# A minibinder against a GntR family transcriptional regulator from Bacillota

Target sequence: MKPIKKRESLSRQVFEQLKQQIITGKWEPGEKIPSENELSEMLNVSRVTIREALQTLVALDLLEKKQGEGTFVKELSGETYIDALLPTFVNLKRSKSFSVHEYRKIIEVGAIELVVERVTDEDIVELKKILNNMKKYKDDLERFALEDLNFHLTLCQITKNPIIEKANFLMKDYLKETMSEIIKTMGSEDGIRYHGEIIEAIENKDKEAAKELMEKHLDNNLNYI

Starting binder: MTKEEQLKKLLEIYEDAVRVKPAYAGIFKFFYRALKDYIEEGGDSEEVTDFLIAWERMVKAFK

Here is the predicted structure of the unmutated complex.
């Protein structure tokens, strides 16, 4: 394990170091990990910081707390490994905005077929409501970016795939930063147009059109990274 | 491990991952490119080894 860097929260940095112990097998499935006190001493951070990191690892199914016995490494599925590795590899790229965008293209274009299959009438109403908010905020680019992000997060929620939802939870701050940066340069017009067309394709159960429109939308965003 | 040994191991793991779970090939290609670039740019050897180990464990979990 290495010294903590300034630019990330201490809890996030602790989370990444402990995650590496798990996914490399330095802590094997079923193994009891060091106590909060031991980890606090090893990493030279407060117990509160350790506890926050451990809670995230438990929420992501990498660790399990057994009351009165301690914290144990879980048996990890291949999908859990993908989720654990994905944010790390996004951070390895030279440009975080480009890496976040590649993540979006993989997840969102891939997810759109599930959206078409699983969307309800209530989901369509919600997507249209978000689109109307985007139109309302077309000249308030900070609020527009939040609604634009909310549209894409809502699409992933419609998939009902907990892995996609967990991945987006881990990526949320990166997604917000990248979207805000793109929109400051690109403006609001293209997002409103593409989202309207995507909703229409979803309503028509047209998987190919929805997929092509999402890909074009995301490729258009690349021009502003 | 040398840079050449790391790159050879990475390619082997990547090809095995795609063979075992073709449905995730896009994500595996993203991981492959990210780590390959990191290795070629002189990335920390201990970190590279850990990532390769984690990838091998991921592939095993899919089998």
């Amino acid at each position: 394990m290495k010294p903590i860097k300034k630019r990330e929260s201490l809890s996030r940095q602790v989370f990444e170091q402990l995650k590496q112990q798990i996914i490399t097998g330095k802590w094997e499935p079923g193994e009891k990990i060091p106590s909060e006190n031991e980890l606090s001493e090893m990493l030279n951070v407060s117990r509160v910081t350790i506890r926050e990191a451990l809670q995230t690892l438990v929420a992501l199914d990498l660790l399990e707390k057994k009351q009165g016995e301690g914290t144990f490494v879980k048996e990890l599925s291949g999908e859990t490994y993908i989720d654990a590795l994905l944010p790390t590899f996004v951070n390895l790229k030279r440009s975080k905005s480009f890496s976040v965008h590649e993540y979006r293209k993989i997840i969102e274009v891939g997810a759109i077929e599930l959206v078409v299959e699983r969307v309800t009438d209530e989901d369509i109403v919600e997507l249209k409501k978000i689109l109307n908010n985007m139109k309302k905020y077309k000249d308030d680019l900070e609020r527009f970016a939040l609604e634009d992000l909310n549209f894409h997060l809502t699409l992933c929620q419609i998939t009902k795939n907990p892995i996609i939802e967990k991945a987006n939870f881990l990526m949320k701050d990166y997604l917000k930063e990248t979207m805000s940066e793109i929109i400051k340069t690109m403006g609001s017009e293209d997002g409103i147009r593409y989202h309207g067309e995507i909703i229409e394709a979803i309503e028509n159960k047209d998987k190919e059109a929805a997929k092509e429109l999402m890909e074009k939308h995301l490729d258009n965003n690349l021009n502003y990274i | 491990m040398t840079k050449e040994e790391q790159l050879k191991k990475l390619l082997e793991i990547y090809e095995d991952a795609v063979r075992v779970k073709p449905a995730y090939a896009g994500i595996f290609k993203f991981f492959y490119r990210a780590l390959k670039d990191y290795i070629e740019e002189g990335g920390d050897s201990e970190e590279v080894t850990d990532f390769l180990i984690a990838w091998e464990r991921m592939v095993k979990a899919f089998k």

All structures and binding effects described here were computed, not measured.

## Helices 2 and 3 along the target's Y81 to L92 stretch

Carrying F31M, E47R and R57H, the first candidate was predicted to bind far more weakly than its parent, the starting design. The binder's F31 had rested against the target's I82, L85, L86 and F89; methionine reached only L85 and F89. Histidine at 57 kept contact with the target's Y81 but lost the hydrogen bond to it, the salt bridge to E28 and the packing against T24 and G25. R47 merely grazed the target. Either shortened reach could have been costly.

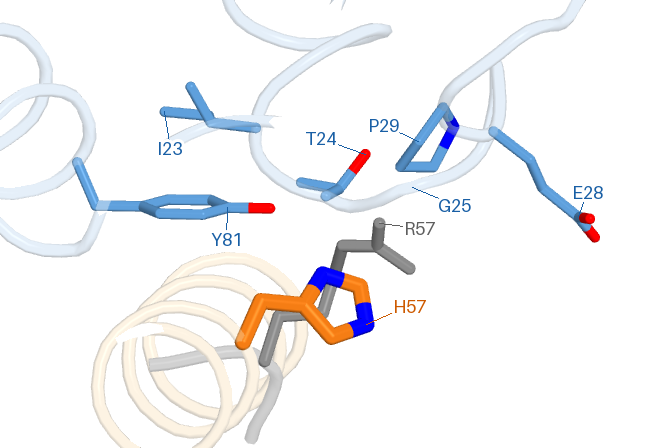
R57H beside the target's T24, G25, E28 and Y81, with the old side chain gray, the new one orange and target residues blue. These views use one predicted model apiece and draw its polar contacts as dashes; some don't hold up in repeat predictions, and the text doesn't count them.

K3Q, D50N and F51T came next, and predicted affinity rose, making this candidate the parent. Position 3 lay off the interface. N50 stayed against the target's T24 without the old salt bridge to K26, and T51 kept only F89 where phenylalanine had also met T88 and L92. Elsewhere, the binder's D37 paired with the target's K96, and F30 exchanged E102 for K93. A smaller residue at 51 may have let the helices settle differently, though no change was tested alone.

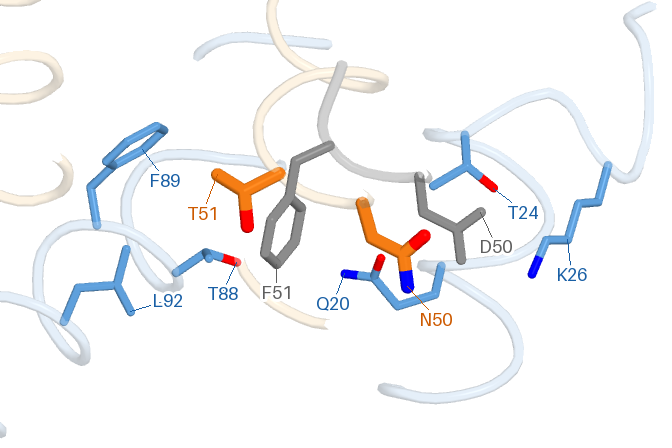
F51T and D50N near the target's T24, K26, T88, F89 and L92.

The R33S, T49E and W55F candidate was expected to bind more tightly still, and it became the parent. Phenylalanine at 55 met the target's F89 just as tryptophan had, S33 brushed K93, and E49 stayed clear. The gains appeared at other binder residues: A34 reached the target's K93, M58 reached L85, and R57 hydrogen-bonded to the backbone of I23 while giving up its salt bridge to E28. Trimming bulky side chains perhaps allowed a closer fit.

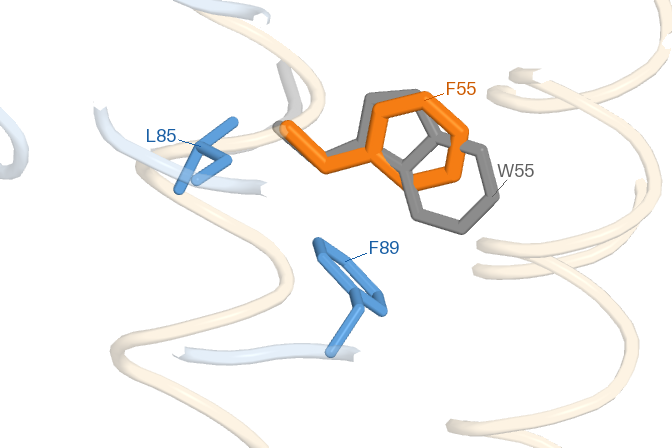
W55F beside the target's L85 and F89.

## The loop and the adjoining helices

With A23E, E56D and V59T in place, the binder roughly matched the parent in predicted binding, and the parent was kept. None of these positions made a lasting contact before or after, which probably explains the tolerance. The binder's R57 switched from the target's I23 backbone back to E28, with no evident net cost.

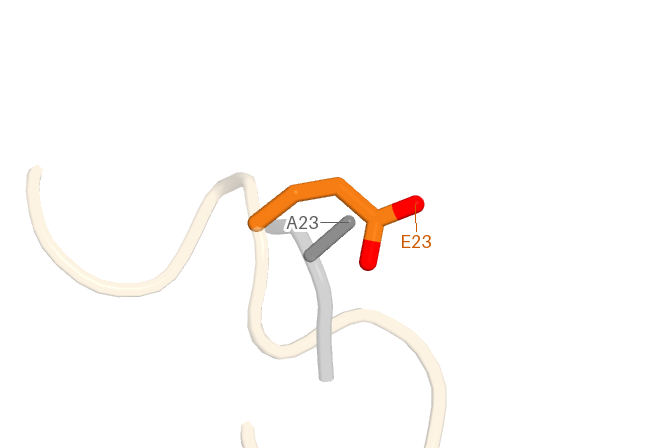
A23E, with no target residue close enough to draw.

Modelled with Y24L, L35F and A54R, the next candidate seemed a far weaker binder and was dropped. It could not be placed reliably on the target, so only the parent's contacts offer clues. There, the binder's Y24 hydrogen-bonded to the target's E79, which a leucine side chain cannot do. L35 lay against the target's F89 and L92, and A54 against I23, where larger residues may not have fitted.

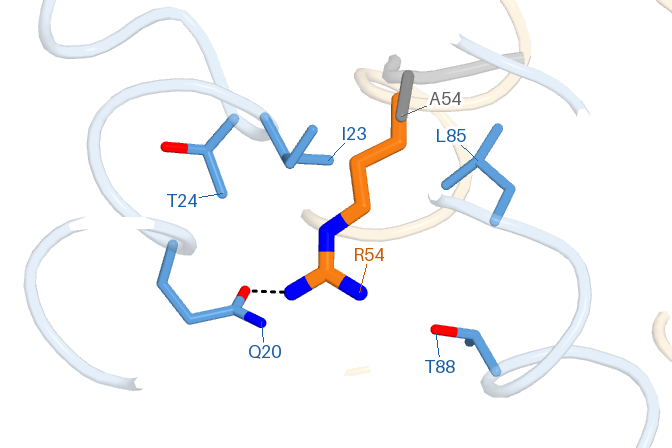
A54R near the target's Q20, I23, T24, L85 and T88.

## The aromatic core and its edges

Once F28S, F30L and T51V were made, the predicted interaction was badly undermined, and the parent stayed. The binder's F28 had covered the target's I82, and F30 had spanned L86, F89, V90 and K93; neither replacement held any contact. V51 still met F89. Losing the rings from this largely hydrophobic surface was the likeliest cause.

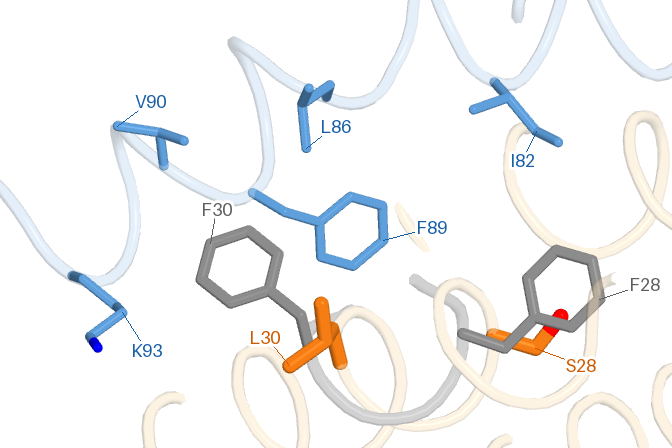
F30L and F28S with the target's I82, L86, F89, V90 and K93.

Carrying F31L, A34E and M58I, the binder was probably far weaker than the parent, which was retained. No dependable model of the complex emerged. In the parent, F31 and M58 both lay against the target's L85, and A34 sat against F89 and K93. Branched replacements may have filled the core poorly, and glutamate would have put a charge beside an aromatic ring, even with a lysine nearby.

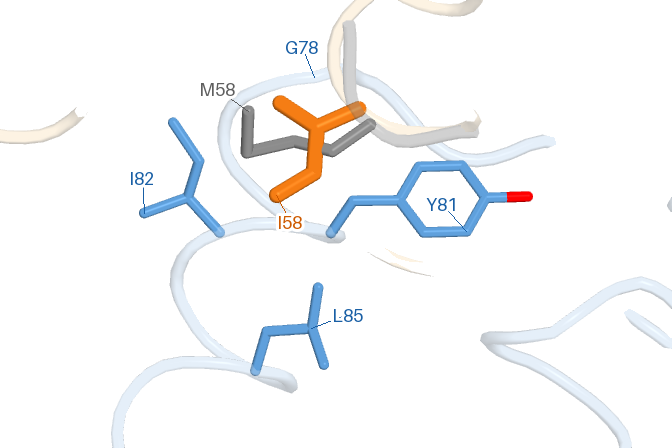
M58I beside the target's G78, Y81, I82 and L85.

The combination of E47I, A54G and F62V sent predicted affinity sharply down and was not kept. Position 47 only skimmed the target's L92 either way. G54 made just glancing contact where alanine had sat against the target's I23, and glycine also tends to loosen a helix. V62 kept the target's G78 but lost E79 and I82, and the binder's F28 came off I82 too, suggesting that this end of the interface had opened.

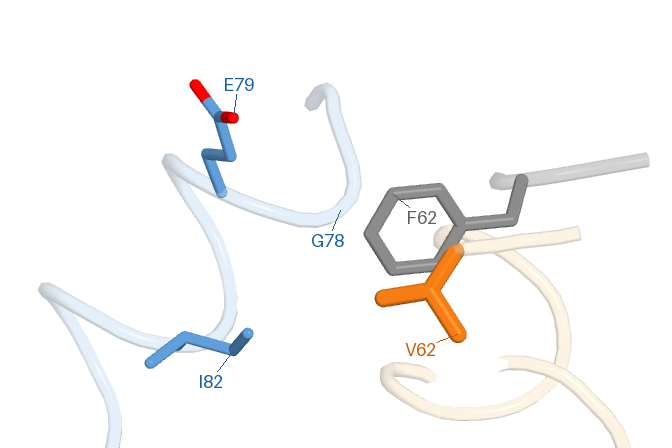
F62V with the target's G78, E79 and I82.

The F31Y, A54S and F55K candidate was expected to bind much less tightly, leaving the parent in place. Its position on the target was uncertain, so any explanation is tentative. Each change brought polarity to a hydrophobic contact: hydroxyls where the binder had met the target's L85, L86, F89 and I23, and a charge where F55 had met F89. Burying such groups without partners is usually costly.

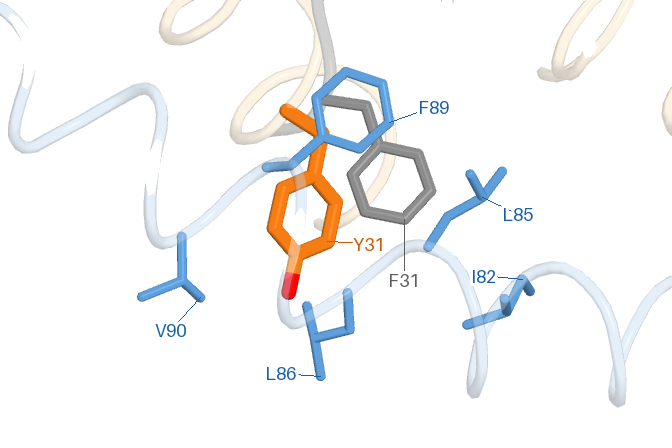
F31Y, with the variant laid onto the parent's pose, among the target's I82, L85, L86, F89 and V90.

With F30L, E41R and A61L in place, the binder fell far short of the parent in the prediction and was set aside. There were new contacts: R41 hydrogen-bonded to the backbone of the target's L92, and L61 reached L76 and G78 as well as Y81. But L30 only grazed the target's L86, and the binder's R57 lost its packing against Y81. Additions at the edges apparently could not offset these losses.

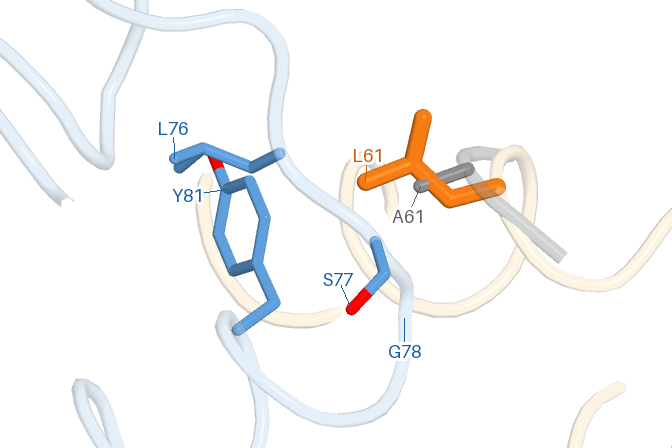
A61L beside the target's L76, S77, G78 and Y81.

Modelled with A34W, L35V and A61L, the binder again looked far weaker, and the parent was kept. The complex had no trustworthy arrangement. Tryptophan may have been too large where alanine had fitted against the target's F89 and K93, and valine too short to bridge F89 and L92 as leucine had. The part played by L61, at the site facing the target's Y81, could not be separated.

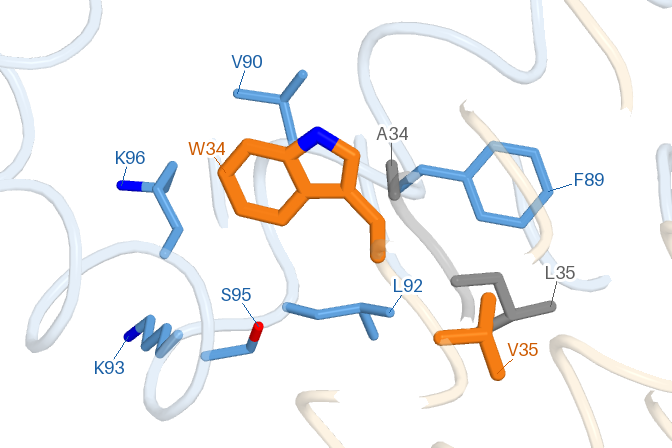
A34W and L35V near the target's F89, V90, L92 and K93.

Once Y24H, S33W and A34W were made, predicted binding was greatly weakened, so the parent stood. H24 preserved the hydrogen bond to the target's E79 and the contact with I82. W33 found no lasting partner, and W34 only brushed F89 and V90. Meanwhile the binder's F30 lost the target's F89 and L35 lost L92, as though the added bulk had pushed helix 2 away.

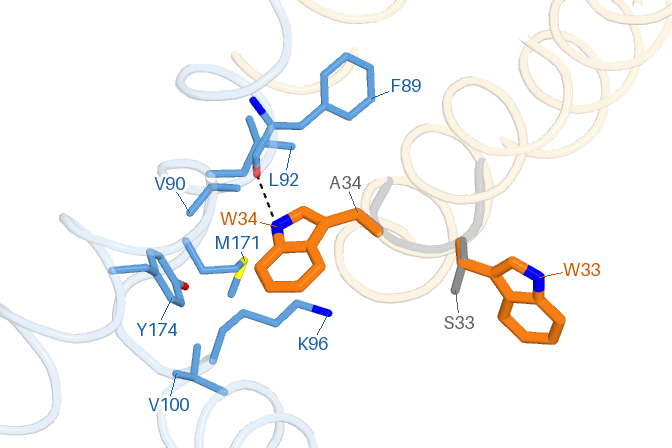
A34W and S33W, with the parent laid onto the new pose, near the target's F89, V90, L92 and K96.

## Contacts around the target's T24, Y81 and F89

Carrying F28S, F55Q and R57Q, the candidate was probably a much weaker binder and was not taken forward. Serine at 28 again left the target's I82, while Q55 remained against F89 with a more polar side chain. Q57 still touched the target's T24 and Y81 but lost arginine's hydrogen bonds to Y81 and the I23 backbone. Like histidine earlier, it seemed unable to reproduce arginine's reach.

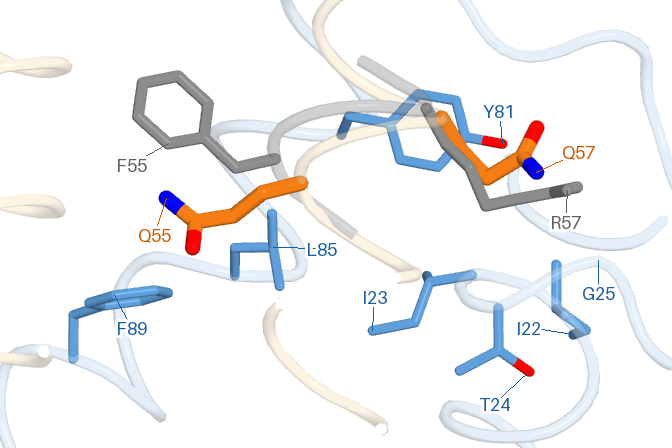
R57Q and F55Q with the target's I23, T24, G25, Y81 and F89.

The changes D37N, N50D and T51V lowered predicted affinity, plainly but not drastically, and the parent remained. Position 37 still just skimmed the target's K93, V51 met F89 as threonine had, and D50 regained the salt bridge to K26. These contacts did not explain the decline, but the restored charge pair was evidently no guarantee of a better prediction.

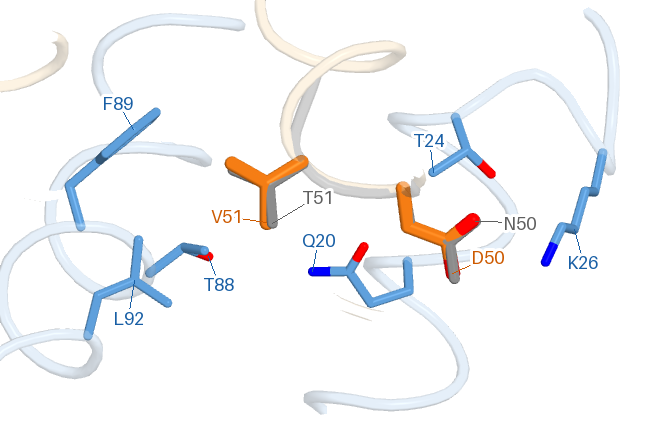
N50D and T51V, with the parent laid onto the new pose, near the target's T24, K26, T88 and F89.

The F30T, N50M and A61Q candidate was expected to bind far less tightly, and it was discarded. M50 added the target's Q20 to its contact with T24, and Q61 stayed against Y81. T30, however, lost the whole patch from the target's L86 to K93, and the binder's A34 came off K93, as it had in both candidates with leucine at 30. The missing ring was again the main suspect.

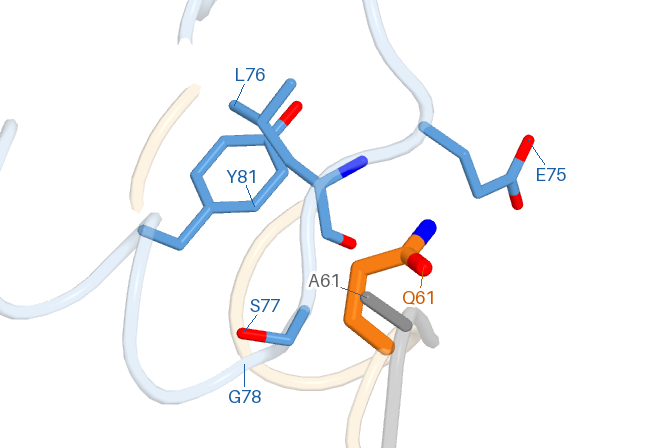
A61Q beside the target's E75, L76, S77, G78 and Y81.

With F30H, F31V and E41D in place, the binder did far worse than the parent in the prediction and did not replace it. H30 held no contact, suggesting that a smaller, polar ring was no substitute for phenylalanine. V31 kept the target's F89 but lost L85 and L86, and the binder's L35 and T51 both came off F89. D41 met the target's K96 but also lay near the like charge of E177.

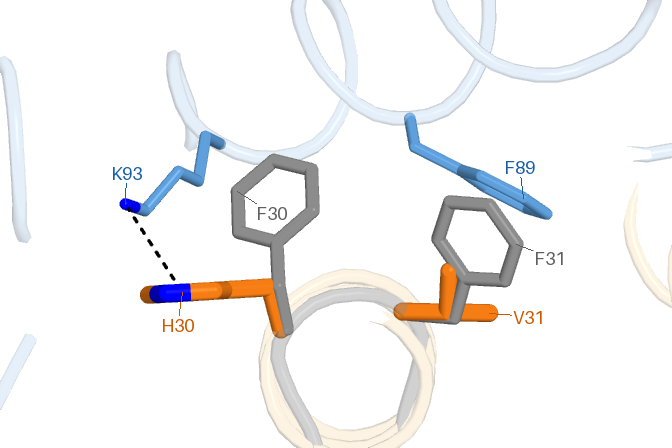
F30H and F31V, with the parent laid onto the new pose, near the target's F89 and K93.

## The interface as a whole

The best design was the third candidate, which differed from the start by K3Q, R33S, T49E, D50N, F51T and W55F. It was predicted to bind far better than the starting binder, with a confidently modelled interface.

Final sequence: MTQEEQLKKLLEIYEDAVRVKPAYAGIFKFFYSALKDYIEEGGDSEEVENTLIAFERMVKAFK

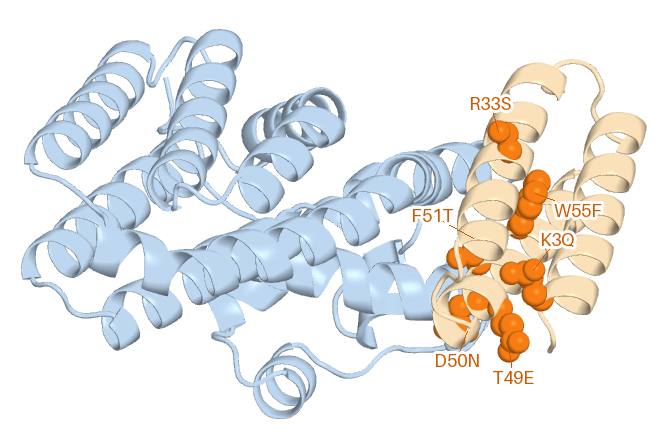
The final complex, with the target pale blue, the binder pale orange and side chains that differ from the start as orange spheres.

Because changes always came in groups, preferences at single positions remain inferences. The predictions favored hydrophobic cover over the target's I82, L85, L86, F89 and V90, supplied by the binder's phenylalanines at 28, 30, 31, 55 and 62, together with L35 and M58. F30 had the most consistent support, since every replacement lost all or nearly all of its contacts.

Around that core, the predictions favored alanine at binder positions 34, 54 and 61, where the helices ran close to the target, and modest, neutral N50 and T51. Hydrogen bonds came from the binder's Y24, to the target's E79, and from the long R57 side chain, to Y81 and the I23 backbone. Binder positions 23, 56 and 59, away from the interface, tolerated the substitutions tried.

On these predictions, a design should avoid shrinking the core phenylalanines or making them polar, crowding the alanine sites, shortening R57, or giving up central packing for extra contacts at the rim.